The starting design is a 119-residue nanobody (VHH) with no well-defined predicted position on its target, a Bacillota protein containing a transcriptional coactivator p15 (PC4) C-terminal domain. All structures and outcomes here come from computer prediction, with nothing measured.

Target: MARKSSEPIQFTIEETIGVLSTTANGWQKELNLVSWNGAQPKFDIRSWSPDHTKMGKGITLTNDEMAALKETIQAAGL

Starting design: QVQLVESGGGLVQAGGSLRLSCGASGTPFIFDTMGWYRQASGKQRELVASITDDGDTNYADSVKGRFTISRDNAKNTVYLQMNSLKPEDTAVYYCKASLYVADEDYEYWGQGTQVTVSS

The predicted pose of the binder on its target:
């Protein structure tokens, strides 16, 4: 992996797909489409503050990874 | 733009204490690791202490028992409590923050704060 020293990290939530859970303090774990640094949007699962000004750790998924996740969920009967 | 700003450095007598702070701005992210490095004149920059977002710490042997690192994720701030200071602790102290997001590693440094310990 390349180390990106002093570079900005910018993002745009292109689509809000769904809320998976909400904590007592209003943070929401969400599935969104997010563009990172102007790249093509990827699926993103992570917690966000209510005003979306702060974010927790999360994971990005490509279109292929999301499709594989869908198949995995269906195969497990969930 | 991500910026790390250190504060709390200065001149202190041996045996004294200082508390360094480093606030991060320009980012909604909680960093994976934050920490302190120091560089004495004529020497290489060395790790002093680091702390992960879930609270795991690592210390240089030379500061164990005297320095305590902590962080406040809500304020995106890392602290270094320095007790029982020695002249050998004299250095420029740099804040470092890192995170892994969207399959990329990011690393940020502050401009440093001078700590001078007189005998």

Numbering runs sequentially along each chain, not by an antibody scheme. Swaps are always in the binder, and each design is built on and compared with the baseline, the best design so far.

## Design 1

When P28→Y + Y106→D is introduced, predicted binding is weakened. Neither this CDR1 and CDR3 variant nor the start settles into a pose, so contacts cannot explain the drop. The start remains the baseline.

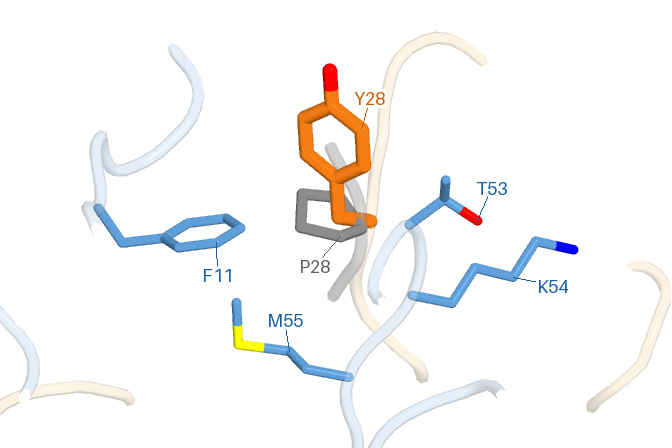
P28→Y near target F11, K54 and M55, with the old side chain gray, the new one orange and target residues blue. The close-ups each come from a single predicted structure, whose polar contacts are dashed; the text counts only contacts that most of the models share.

## Design 2

In silico, L99→V + E107→D should raise affinity, and this becomes the baseline. A defined pose appears. In CDR3, V99 only grazes target I9, while D107 forms a salt bridge with target R3 and backbone hydrogen bonds with K4 and S6. The shorter acid may let the two backbones pair, though the swaps are not tested separately.

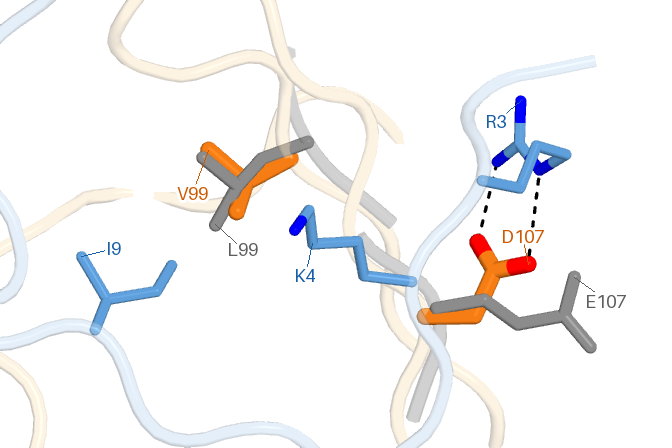
L99→V + E107→D with target R3, K4 and I9.

## Design 3

Following D105→V + Y106→V, the binder is predicted to bind far more weakly, and the pose dissolves. D105 had a salt bridge to target R3 and a backbone bond to K4. Y106 lay against target K4, E7 and I9 and hydrogen-bonded to N37. Valine offers neither the charge nor the ring's reach.

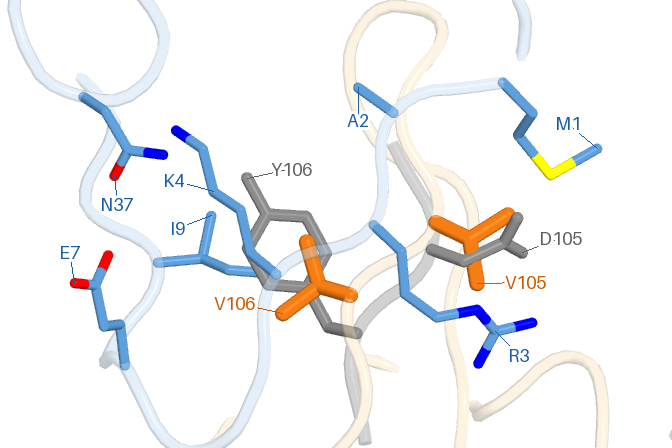
D105→V + Y106→V with target R3, K4, I9 and N37.

## Design 4

If D53→N + V101→I + Y108→F is made, the binder is expected to bind about equally well, and the baseline stays. In CDR2, N53 gives up the salt bridge to target K57. I101 adds target I9 to its W36 contact. F108 still rests on target S6 and I9 but lacks the hydroxyl that bonded to the E7 backbone. These changes may be minor, or may cancel.

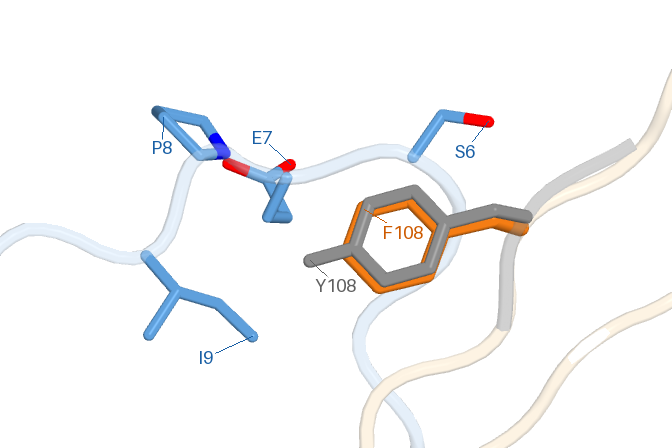
Y108→F beside target S6, E7 and I9.

## Design 5

With T27→E + D105→Y, predicted binding improves, and both swaps are kept. T27 in CDR1 had no lasting contact, whereas E27 makes a hydrogen bond involving backbone with target K54. Y105 loses the salt bridge to target R3 but still lies against it and keeps the backbone bond to K4. Position 105 apparently needs no negative charge.

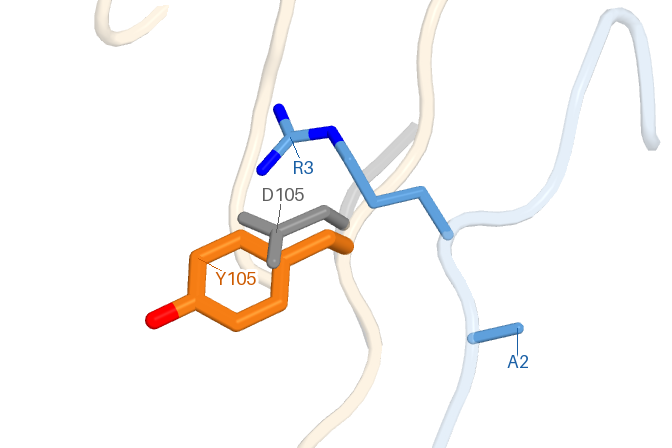
D105→Y beside target A2 and R3.

## Design 6

When E104→R + Y105→E + D107→E is introduced, predicted binding is greatly weakened and no clear pose remains. These positions held target R3, K4 and S6. Arginine at 104 could repel K4, and the longer acid at 107 could misplace the R3 salt bridge, but the causes cannot be separated.

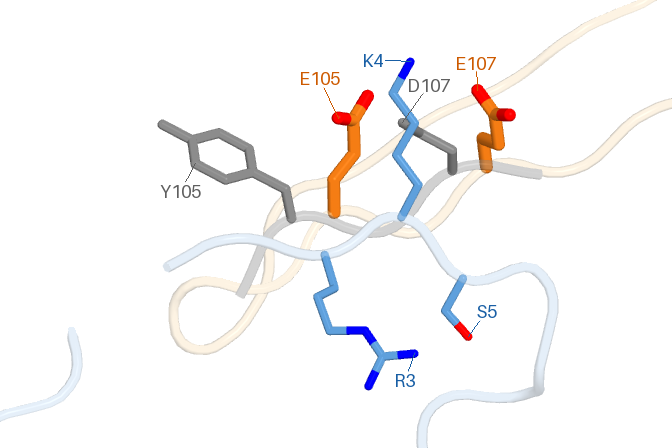
Y105→E + D107→E with target R3, K4 and S5.

## Design 7

In silico, F29→R should sharply lower affinity. F29 lay against the hydrophobic target residues I9 and M55, and R29 keeps only M55. Binder E27 loses its bond to target K54, and binder K96 comes near the like-charged R3. New bonds from binder E104 to K4 and Y105 to A2 evidently do not compensate.

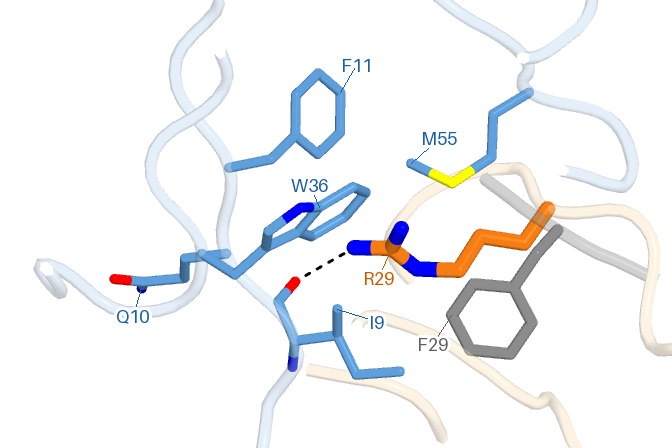
F29→R among target I9, F11 and M55.

## Design 8

Following P28→M + F29→R + E104→V, the binder is predicted to bind far more strongly, giving a new baseline. CDR1 rearranges. P28 touched target F11 and M55, whereas M28 covers I9 and M55, as F29 did. R29 lies against target W27 and takes over from P28 in backbone bonding to M55. Binder E27 trades K54 for bonds to the I9 and M55 backbones, and I30 reaches target K57. In CDR3, V104 adds target A2 to its K4 contact.

Since F29→R alone is harmful, its companions make the difference, plausibly because methionine fills the hydrophobic spot that phenylalanine vacates.

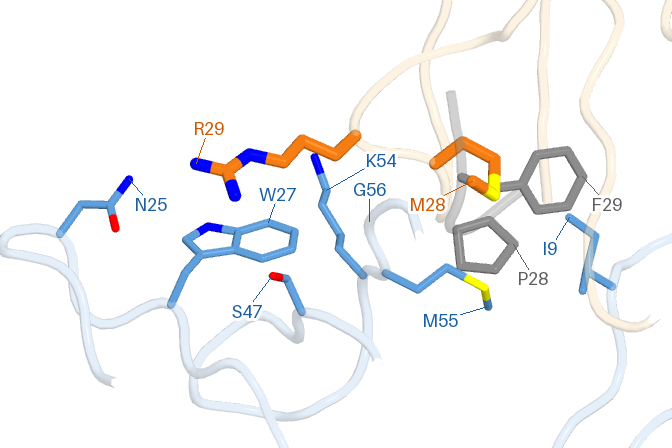
P28→M + F29→R with target I9, W27 and M55.

## Design 9

If V99→F + Y106→F + D107→Y is made, the binder is expected to bind much worse, with no settled pose. The swaps remove the hydroxyl that bonded to target N37 and the acid that paired with R3. They also add bulk at 99, where valine only brushed I9.

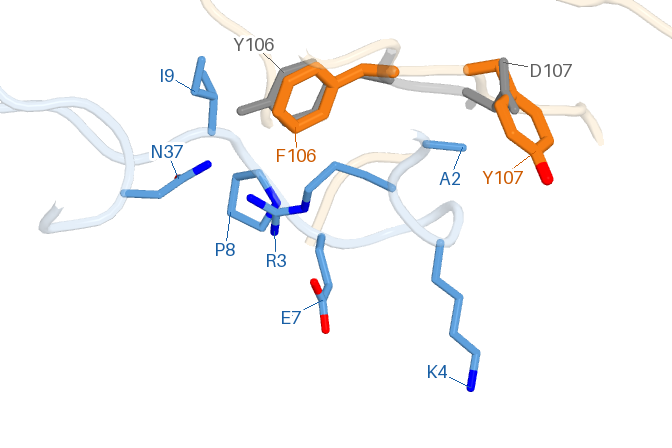
Y106→F + D107→Y with target R3, K4, I9 and N37.

## Design 10

With M28→W + D107→W, predicted binding weakens drastically and the pose is lost. Tryptophan may be too bulky for methionine's place on target I9 and M55, and it cannot replace the salt bridge from D107 to R3.

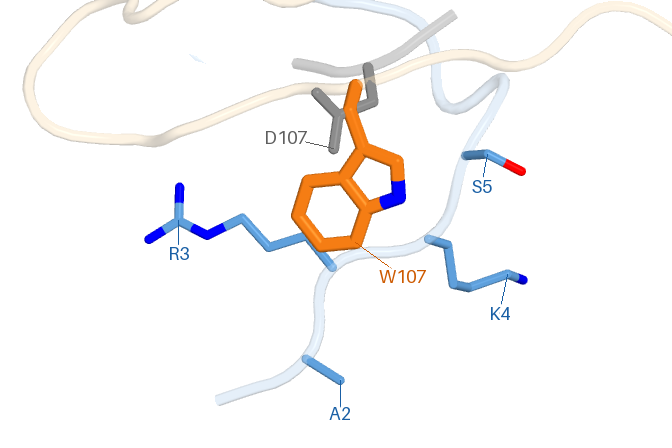
D107→W beside target R3, K4 and S5.

## Design 11

When R29→H + Y106→F is introduced, predicted binding is weakened, though the pose survives. H29 keeps arginine's contacts with target W27 and M55. F106 still lies on target K4 and I9 but cannot hydrogen-bond to N37. That missing bond is the most visible explanation, although histidine may contribute.

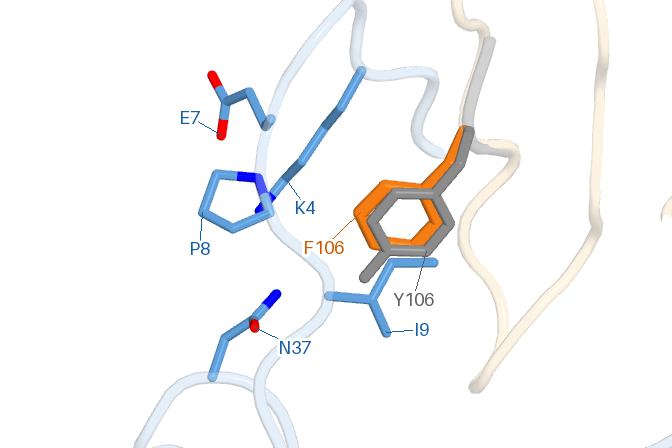
Y106→F with target K4, I9 and N37.

## Design 12

In silico, R29→F + A102→P should lower affinity substantially. F29 leaves target W27 and returns to I9 and M55. Binder M28 shifts from I9 to F11, and E27 loses both bonds to the target backbone. P102 keeps the contact with target W36 and adds T60. The reversal in CDR1 suggests that F29 and M28 compete for one spot, though proline may also hurt.

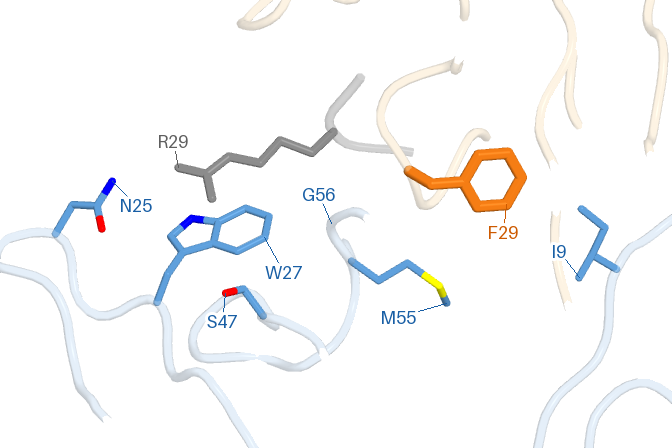
R29→F with target I9, W27 and M55.

## Design 13

Following Y106→W + Y108→I, the binder is predicted to bind far more weakly and has no reliable pose. Y106 bonded to target N37, while Y108 rested on S6 and bonded to the E7 backbone. Both hydroxyls are gone, and the new shapes may fit poorly.

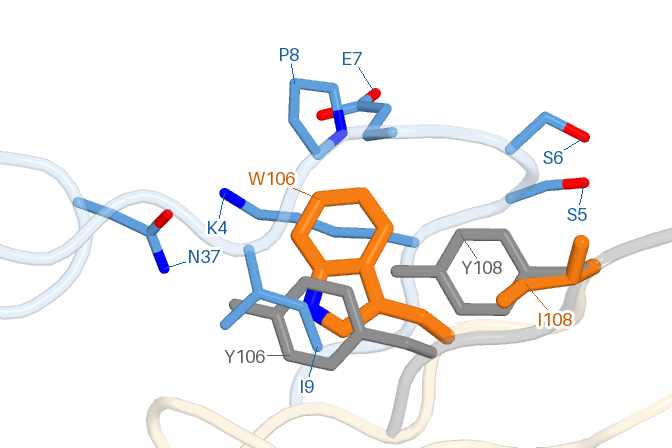
Y106→W + Y108→I, overlaid on the baseline's pose, with target K4, S6, E7 and N37.

## Design 14

If Y106→G + Y108→S is made, the binder is expected to bind much worse, again without a clear pose. Removing both rings probably leaves too little to cover target K4, S6 and I9, and serine is likely too short to reach the E7 backbone.

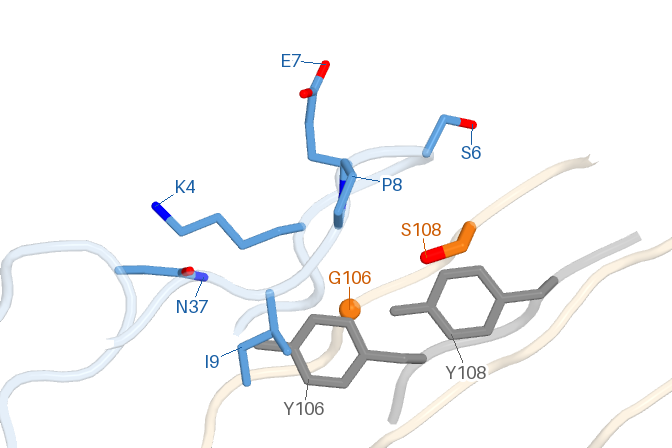
Y106→G + Y108→S with target K4, S6, E7 and I9.

## Design 15

With A102→V + D103→Y + Y105→P, predicted binding weakens steeply and the pose disappears. A102 touched target W36, D103 formed a salt bridge with K42, and Y105 paired with the backbone of A2 and K4. Proline has no amide hydrogen for such pairing, making it a likely but unproven cause.

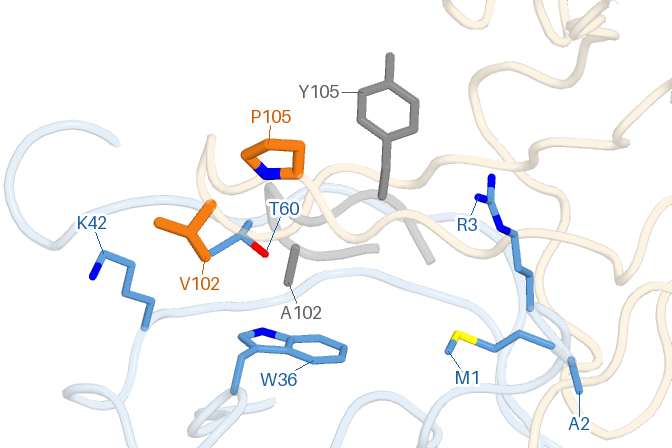
A102→V + Y105→P with target A2, R3 and W36.

## Design 16

When Y106→K is introduced, predicted binding is severely weakened, and this one swap is enough to erase the pose. Lysine replaces a ring that lay on target K4 and I9 and bonded to N37. It probably fills that space poorly and may repel K4.

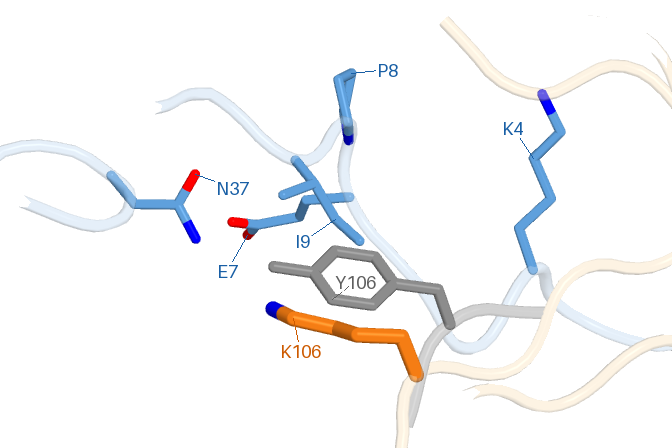
Y106→K with target K4, I9 and N37.

## Design 17

In silico, Y100→I should raise affinity, and it is kept. Y100 hardly reached target M1, whereas I100 sits against it, a plausible hydrophobic match. Binder D107 gains a hydrogen bond to target S5. Binder Y105 leaves M1 and D103 loses its salt bridge to K42, so neither contact seems essential.

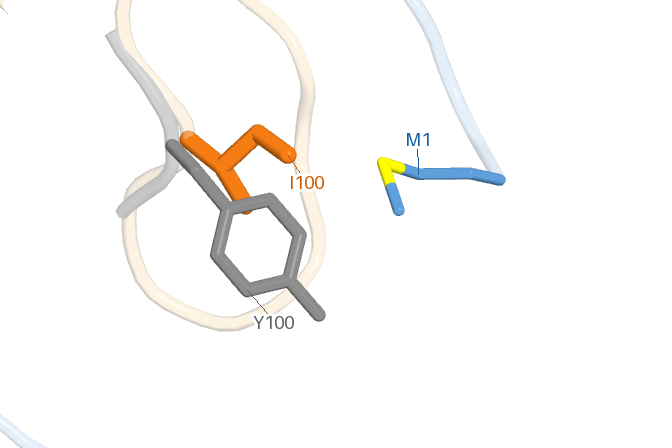
Y100→I beside target M1.

## The resulting complex

Design 17 is the best overall, with a confidently modelled interface and far better predicted binding than the start. It carries T27→E + P28→M + F29→R + L99→V + Y100→I + E104→V + D105→Y + E107→D.

Final design: QVQLVESGGGLVQAGGSLRLSCGASGEMRIFDTMGWYRQASGKQRELVASITDDGDTNYADSVKGRFTISRDNAKNTVYLQMNSLKPEDTAVYYCKASVIVADVYYDYWGQGTQVTVSS

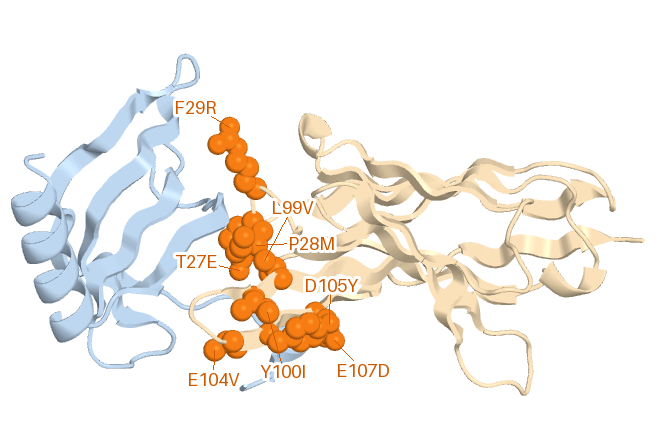
The whole final complex, with the target pale blue, the binder pale orange and side chains that differ from the start as orange spheres.

## What this target wants

The predictions favor a CDR3 that runs along the target's N-terminal segment, with binder positions 105 and 107 pairing with the backbone of A2, K4 and S6. They favor aspartate at 107, facing R3, and tyrosine at 106, covering K4 and I9 and bonding to N37. Position 108 appears to suit an aromatic ring. Compact hydrophobic residues at 100, 101, 102 and 104 meet target M1, A2, K4, I9 and W36.

In CDR1, the favored residues work as a set: methionine at 28 on target I9 and M55, arginine at 29 against W27, and glutamate at 27 bonding to the target backbone.

The predictions argue against replacing Y106, and against arginine at 29 without its accompanying swaps. From combined swaps only, they also disfavor larger residues at 107, non-aromatic ones at 108 and proline at 105. Salt bridges from 103 and 105 appear dispensable, so backbone pairing and side-chain fit seem better guides than adding acids for every basic target residue.